# Designing a minibinder for an arginine-rich surface

How do you grip a surface covered in arginine? Each side chain offers a positive tip that pairs with acids and a long stem that can lie against other side chains, but it is also flexible and comfortable in water. That was the problem posed by our target, a DUF3987 domain-containing protein from Falsigemmobacter intermedius.

Target sequence: MAHVRAYASKACEQAARIAGVLTLWESLETVQVTAQTMELGISLARFYLGEARRLAEAGQVSEETAKAERLRKWLGESWPHEEITLREILQLGPNLLRDAKALRGPLSMLVKTGHLHQLEAGTVIRGSARREAYRIVGE

The starting minibinder, 78 residues long: SIPMSLKERIDAIAELLAEEEGMTVENIKAELEEEVEEYKSRGMSKEAKKANLQKGLDNADGDEYLKAVYKLALSVLN

The two are predicted to dock like this:
Amino acid sequence: MAHVRAYASKACEQAARIAGVLTLWESLETVQVTAQTMELGISLARFYLGEARRLAEAGQVSEETAKAERLRKWLGESWPHEEITLREILQLGPNLLRDAKALRGPLSMLVKTGHLHQLEAGTVIRGSARREAYRIVGE
Amino acid sequence: SIPMSLKERIDAIAELLAEEEGMTVENIKAELEEEVEEYKSRGMSKEAKKANLQKGLDNADGDEYLKAVYKLALSVLN
Repeated sequence: MAHVRAYASKACEQAARIAGVLTLWESLETVQVTAQTMELGISLARFYLGEARRLAEAGQVSEETAKAERLRKWLGESWPHEEITLREILQLGPNLLRDAKALRGPLSMLVKTGHLHQLEAGTVIRGSARREAYRIVGE
Repeated sequence: SIPMSLKERIDAIAELLAEEEGMTVENIKAELEEEVEEYKSRGMSKEAKKANLQKGLDNADGDEYLKAVYKLALSVLN
């Protein structure tokens, strides 16, 4: 994760610089960084790392929610049946969701919010028993 | 020697997956056959089909059934 690692490296560098400036500001005669000013610098660096993590996590959740809404809209507007199989979503669904890694989060979100109901393995859908299929819950 | 037919490969894979998927061997076999046939019949170039199947395989996220589908489909396009 180059972005997170870049923040961590920069945060450590800034902690040392902040501690150095605070030491000079507080000192009349000493040039040595005290433990107290180093701790303040470390605390500020930890704060920036925590903020970066929170923003990244919030962005990830918002992106997953947007993908789930895209899938929900496609199911309601473009799919002509009351059931859909995993295969059909992967083959015919929104382009950004055409692999299992991309699809599982948004799909799970629609099940949890009641927009989809997962059918039992072996349920016959349009003439064939399906490993994984969902009933679309209309509004 | 007698090369293993597509149906024989599907049978072997279905035997391995049936317990894990909670379906009969026959039901898994039928679904595998249908999936592979759909990829063969799609109106896409062979190269586009291979690229899509490889992307699906690379991103199957631990789903052994999907991996089997993508591998079988790739094998019949060669």

Every structure and binding verdict here came from prediction, and none from measurement. Each design was built on, and compared with, the best so far, which I will call the template. All mutations were in the binder, and any residue numbered above 78 belongs to the target.

## Leucine at 28, glutamine at 38

We began with leucine in place of Ile28 and glutamine in place of Glu38. Predicted affinity fell far below the template's. Both sat in the binder's second helix, where Ile28 had no steady target contact and Glu38 formed a salt bridge with target Arg87. Glutamine gave up that charge, but with no reliable complex to inspect, the cause stayed open.

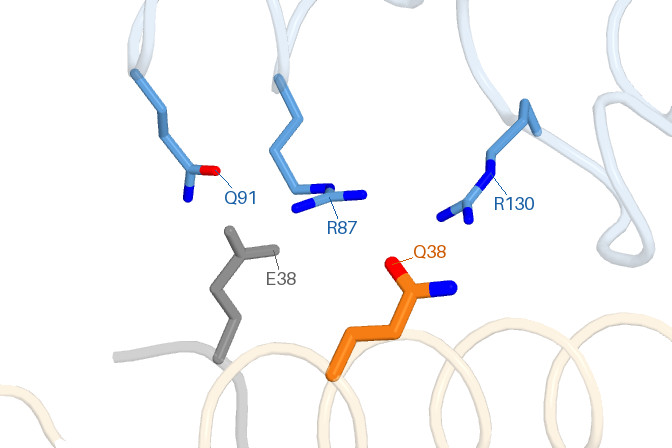
Glutamine in place of Glu38, overlaid on the template's pose near Arg87, Gln91 and Arg130, with the old side chain gray, the new one orange and target residues blue. The close-ups each come from a single predicted structure, whose polar contacts are dashed; the text goes by what most predictions agree on, which may be fewer bonds.

## Leucine at 23, isoleucine at 63

With leucine in place of Met23 and isoleucine in place of Asp63, modelled binding was sharply reduced. Both were loop positions. Met23 had nestled against target Ala121, Gly122 and Ala129 through Arg131, while Asp63 bridged Arg104 and Arg131. No dependable pose emerged; losing methionine's flexibility or aspartate's charge could have been responsible.

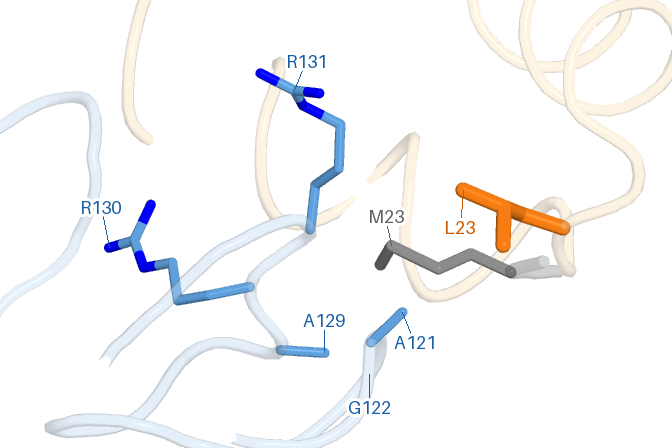
Leucine in place of Met23, overlaid on the template's pose near target Ala121, Gly122 and Arg131.

## Lysine at 38, glycine at 60

The variant with lysine in place of Glu38 and glycine in place of Ala60 was predicted to bind far worse. Ala60, in a loop, had only grazed target Ala100. The binder's placement became uncertain, plausibly because lysine faced Arg87 with a like charge, though glycine may also have loosened the loop.

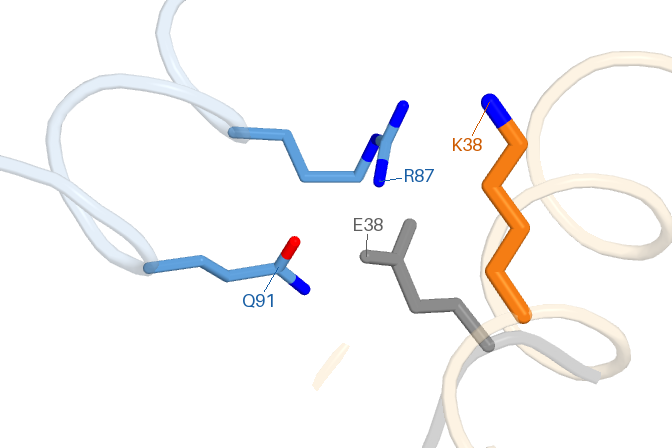
Lysine in place of Glu38, overlaid on the template's pose near target Arg87 and Gln91.

## Lysine at 31, aspartate at 38

Carrying lysine in place of Glu31 and aspartate in place of Glu38, the modelled complex appeared much less stable. Glu31, in the second helix, had lain against target Arg130 and Arg131 and hydrogen-bonded to the latter's backbone. Lysine probably suited those arginines poorly, and aspartate shortened the reach toward Arg87. No convincing pose remained.

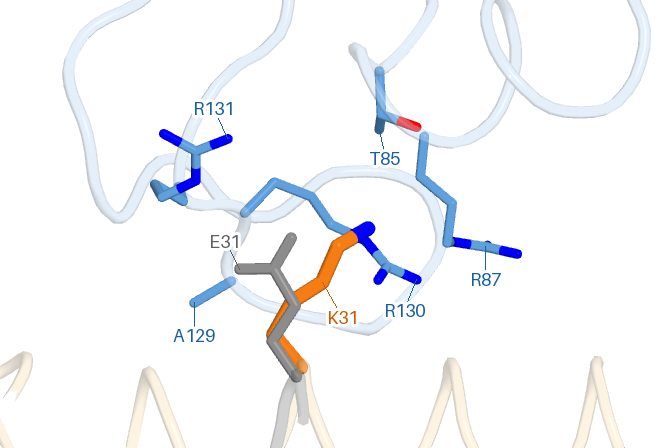
Lysine in place of Glu31, overlaid on the template's pose near target Arg130 and Arg131.

## Isoleucine at 35, arginine at 65

Isoleucine in place of Glu35, with arginine in place of Tyr65, greatly reduced predicted binding. Glu35, in the second helix, had paired with target Arg87, and Tyr65, in the fourth, had rested on Arg131. Removing an acid and adding a base beside these arginines may explain why no trustworthy complex formed.

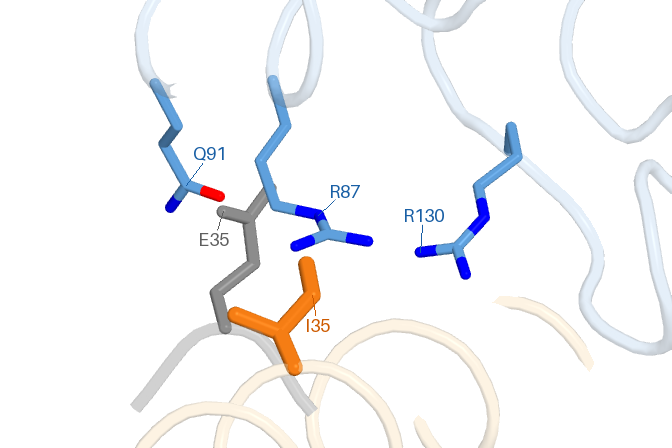
Isoleucine in place of Glu35, overlaid on the template's pose near target Arg87 and Arg130.

## Aspartate at 35, lysine at 38

Introducing aspartate in place of Glu35 and lysine in place of Glu38 lowered the expected affinity steeply. Both glutamates had formed salt bridges with target Arg87; now one acid was shortened and the other charge reversed. As before with Lys38, the pose was unresolved, consistent with repulsion.

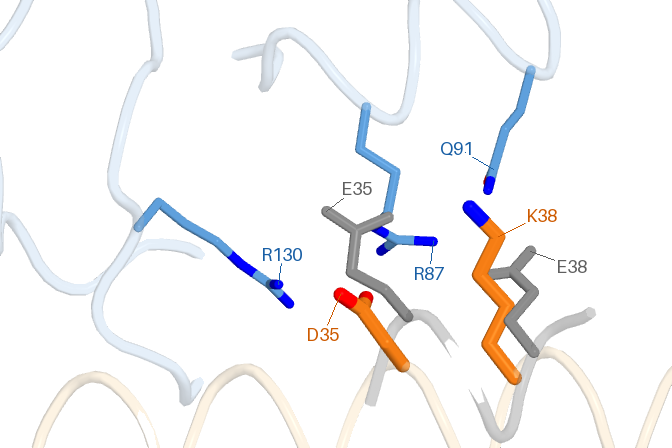
Aspartate and lysine in place of Glu35 and Glu38, overlaid on the template's pose near target Arg87, Gln91 and Arg130.

## Phenylalanine at 39, leucine at 65

For phenylalanine in place of Tyr39 and leucine in place of Tyr65, the affinity prediction was a large decline. Tyr39, in the second helix, had merely brushed target Gln91, whereas Tyr65 lay on Arg131. Aromatic rings pair well with arginine, so leucine may have been a poor substitute, but there was no reliable pose to check.

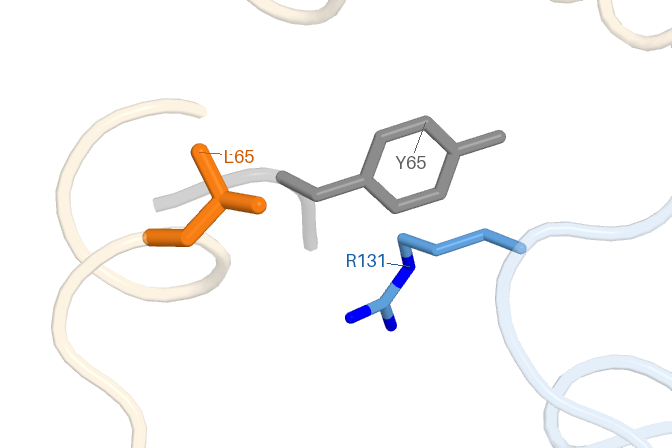
Leucine in place of Tyr65, overlaid on the template's pose near target Arg131.

## Phenylalanine at 35, serine at 38

After we put phenylalanine in place of Glu35 and serine in place of Glu38, computed binding was weaker. Phe35 still leaned on target Arg87 and Ser38 hydrogen-bonded to Gln91, but both original salt bridges were gone. Binder Glu34 picked up Arg87 while losing Ser128, and Met23 and Glu31 each shed a contact. The new contacts apparently did not compensate.

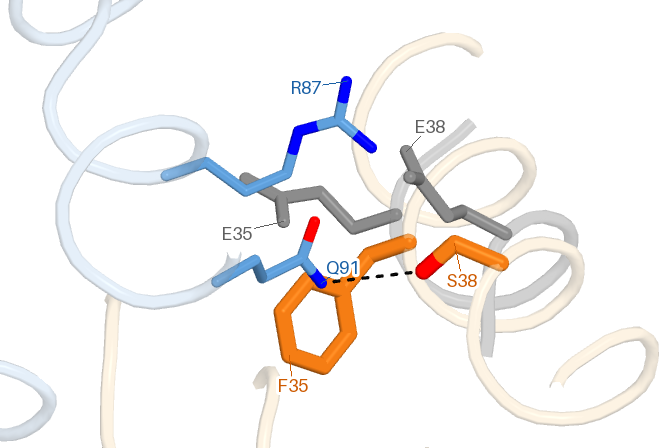
Phenylalanine and serine in place of Glu35 and Glu38, with target Arg87 and Gln91.

## Aspartate at 35, glutamine at 38

The variant with aspartate in place of Glu35 and glutamine in place of Glu38 was predicted to bind far better, and it became the template. The shorter acid kept the salt bridge to target Arg87 and added one to Arg130. Gln38 traded its salt bridge for packing against Arg87 and a hydrogen bond to Gln91 involving backbone. Binder Tyr39 settled onto Arg87, and Arg42 hydrogen-bonded to the Gln91 backbone, although it now sat near positive Arg98.

This design differed from the Asp35/Lys38 variant only at position 38, so alongside Asp35, glutamine was clearly preferred to lysine. Arg87 evidently did not need two acids.

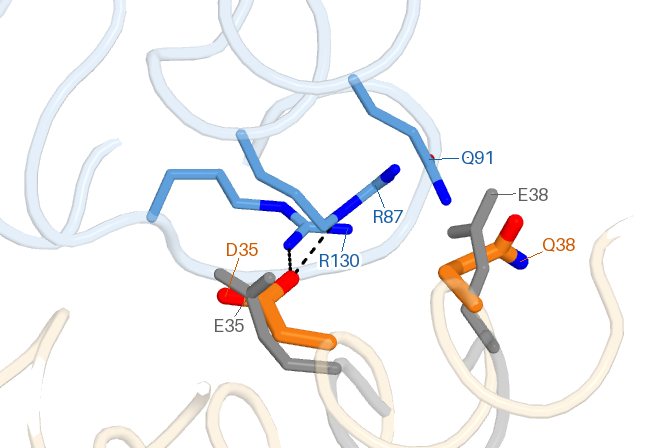
Aspartate and glutamine in place of Glu35 and Glu38, with target Arg87, Gln91 and Arg130.

## Aspartate at 39, asparagine at 61

With aspartate in place of Tyr39 and asparagine in place of Asp61, the modelled complex appeared far less stable than the new template. Tyr39 had covered target Arg87 and Gln91, and Asp61, in a loop, had touched Ala100 and Lys101. The pose became doubtful, perhaps through losing the ring, the charge or both.

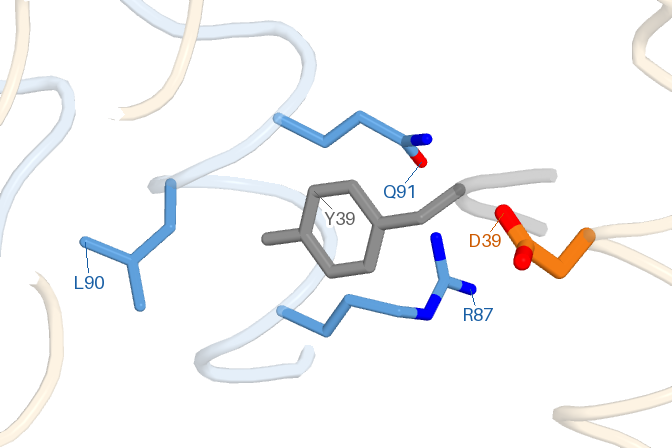
Aspartate in place of Tyr39, overlaid on the template's pose near target Arg87, Leu90 and Gln91.

## Isoleucine at 66, leucine at 76

Isoleucine in place of Leu66, with leucine in place of Val76, drastically cut predicted binding. Both lay in the fourth helix, where Leu66 met target Leu86 and Leu90 and Val76 had no steady contact. No credible pose survived. Isoleucine's branching may have misfit this hydrophobic patch, or Leu76 may have disturbed the binder's fold.

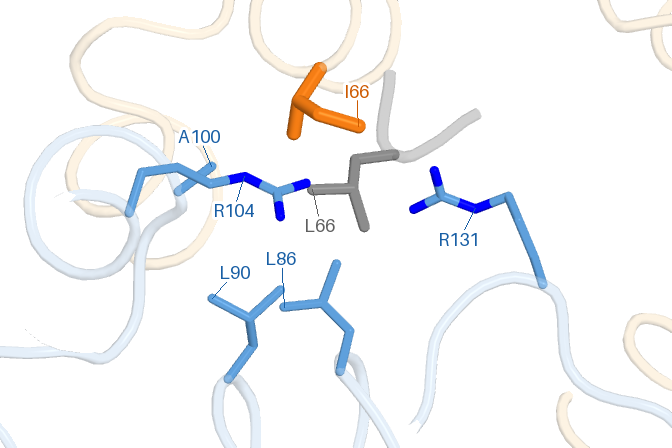
Isoleucine in place of Leu66, overlaid on the template's pose near target Leu86 and Leu90.

## Lysine at 34, glutamate at 35

Introducing lysine in place of Glu34 and glutamate in place of Asp35 greatly lowered the expected affinity. Glu34, in the second helix, had hydrogen-bonded to target Ser128 and shared Arg130 with Asp35. Together the mutations probably disrupted both salt bridges to Arg130, and the binder could not be placed reliably.

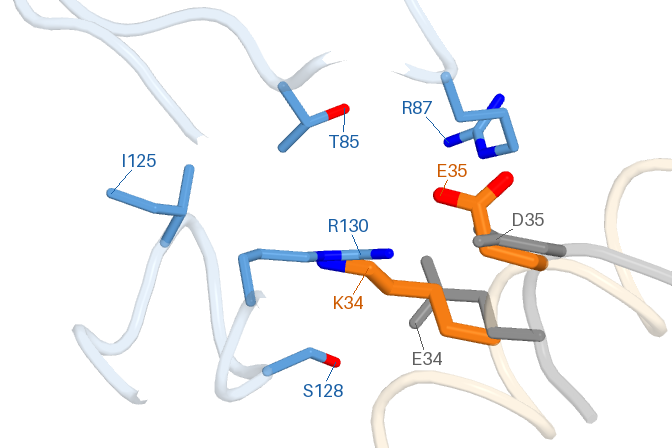
Lysine and glutamate in place of Glu34 and Asp35, overlaid on the template's pose near target Arg87, Ser128 and Arg130.

## Leucine at 28, isoleucine at 40

For leucine in place of Ile28 and isoleucine in place of Lys40, the affinity prediction was an improvement, and both were carried forward. Leu28 reached target Arg131, which Ile28 had not steadily touched. Position 40, also in the second helix, had no steady contact before or after. The new packing was the visible gain, though an indirect effect of Ile40 remained possible.

Notice that Leu28 and Gln38, which fared so badly in our first design, now both belonged to the template. Context evidently mattered, in a way the contacts did not explain.

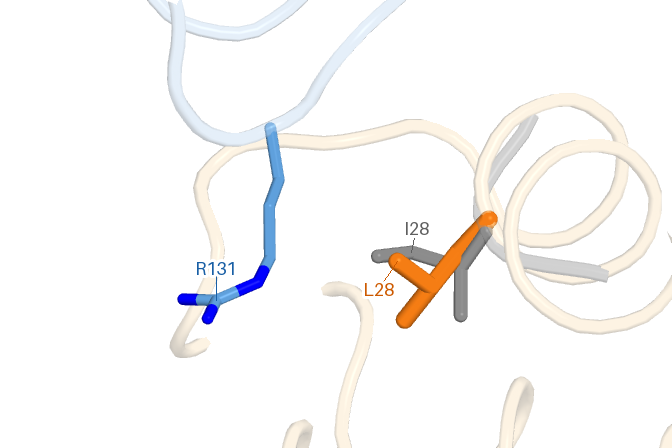
Leucine in place of Ile28, with target Arg131.

## Aspartate at 31, leucine at 39

With aspartate in place of Glu31 and leucine in place of Tyr39, modelled binding was reduced. Asp31 kept the backbone hydrogen bond and gained a salt bridge to target Arg130, but stopped packing against Arg131. Leu39 scarcely reached Arg87 and Gln91, binder Gln38 lost its hold on both, and Met23 left Ala129. The lost contacts seemed to outweigh the added charge pair.

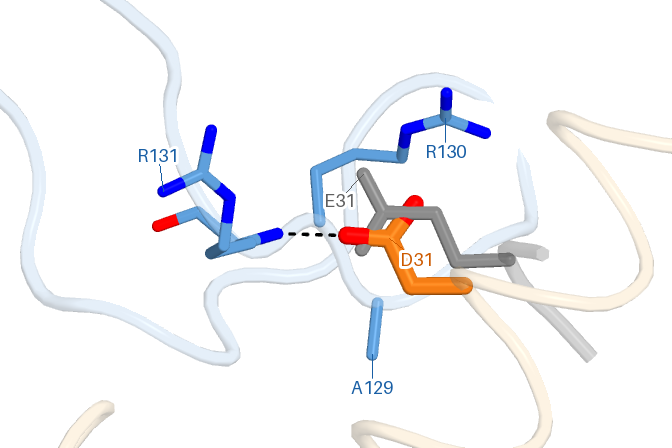
Aspartate in place of Glu31, with target Ala129, Arg130 and Arg131.

## Asparagine at 21, glutamine at 34

The variant with asparagine in place of Glu21 and glutamine in place of Glu34 was predicted to bind about equally well, so the template stayed. Asn21, in the first helix, still lay against target Arg131, with a hydrogen bond replacing the salt bridge. Gln34 hydrogen-bonded to Ser128 and Arg130, while binder Glu31 took up a salt bridge with Arg130. That handover may have cushioned the loss of charge.

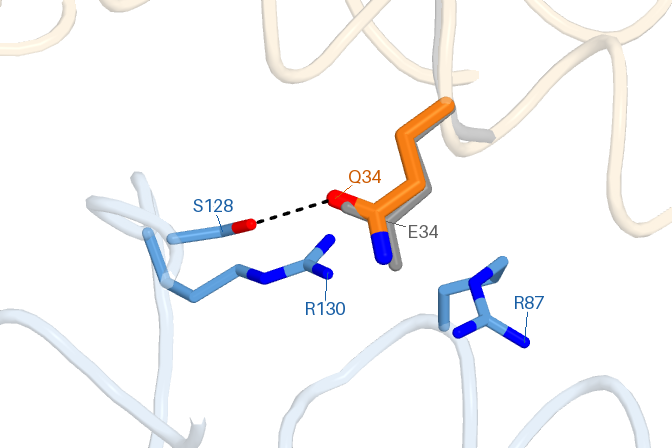
Glutamine in place of Glu34, with target Arg87, Ser128 and Arg130.

## Methionine at 42, lysine at 63

Carrying methionine in place of Arg42 and lysine in place of Asp63, the modelled complex appeared much less stable, with no dependable pose. Arg42, in a loop, had touched target Gln91 and bonded to its backbone, a bond methionine's side chain could not donate. Lys63 would probably have been repelled by Arg104 and Arg131, despite nearby Glu132.

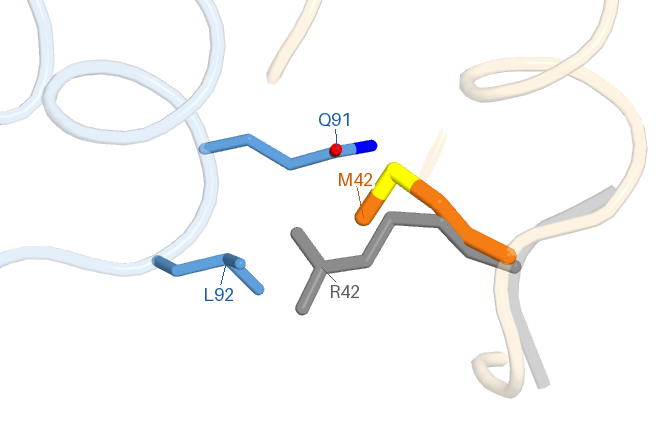
Methionine in place of Arg42, overlaid on the template's pose near target Gln91 and Leu92.

## Glutamine at 42, glutamate at 65

Glutamine in place of Arg42, with glutamate in place of Tyr65, severely reduced predicted binding and left the pose uncertain. Glutamine may have been too short to reach the backbone of target Gln91. Glutamate offered Arg131 a complementary charge but no ring. Every design lacking Tyr65 had fared badly, though always with a second mutation.

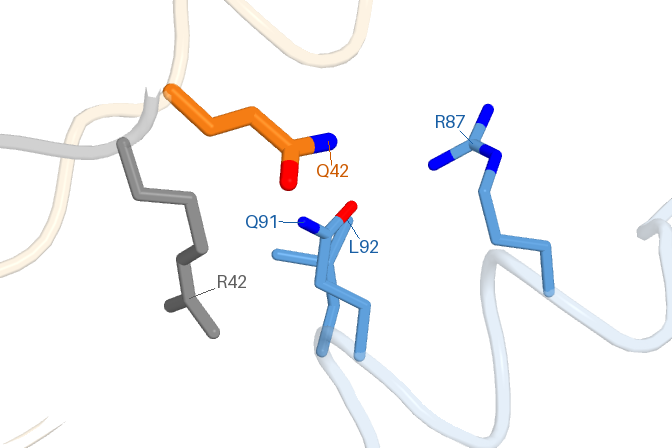
Glutamine in place of Arg42, overlaid on the template's pose near target Arg87, Gln91 and Leu92.

## What this target wants

The best design combined Leu28, Asp35, Gln38 and Ile40. It had a confidently modelled interface and was predicted to bind far better than the start.

Final sequence: SIPMSLKERIDAIAELLAEEEGMTVENLKAELEEDVEQYISRGMSKEAKKANLQKGLDNADGDEYLKAVYKLALSVLN

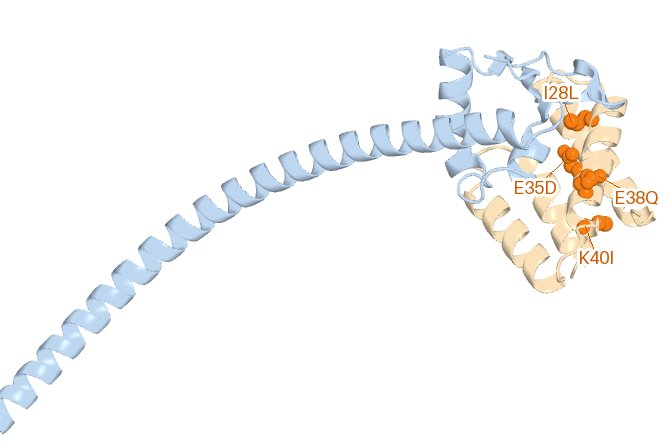
The final complex, with the target pale blue, the binder pale orange and side chains that differ from the start as orange spheres.

The predictions favored a few well-placed acids, with packing around the arginines. The binder's second helix carried much of this: Asp35 between target Arg87 and Arg130, neutral Gln38 and aromatic Tyr39 against Arg87 and Gln91, and Glu31 along Arg130 and Arg131. Met23, Leu28 and Tyr65 surrounded Arg131, and Asp63 linked it to Arg104. Elsewhere, Leu66 covered target Leu86 and Leu90, Arg42 held the Gln91 backbone, and Asn59 paired backbone to backbone with Ala100 and Lys101. Positions 21 and 34 accepted neutral amides that kept hydrogen bonds.

The predictions disfavored designs with a positive charge at 31, 34, 38, 63 or 65, a hydrophobic residue at 35, or a replacement for Met23, Tyr39, Arg42, Tyr65 or Leu66. Because the mutations came in pairs, these are cautions about combinations, and few can be pinned on one residue.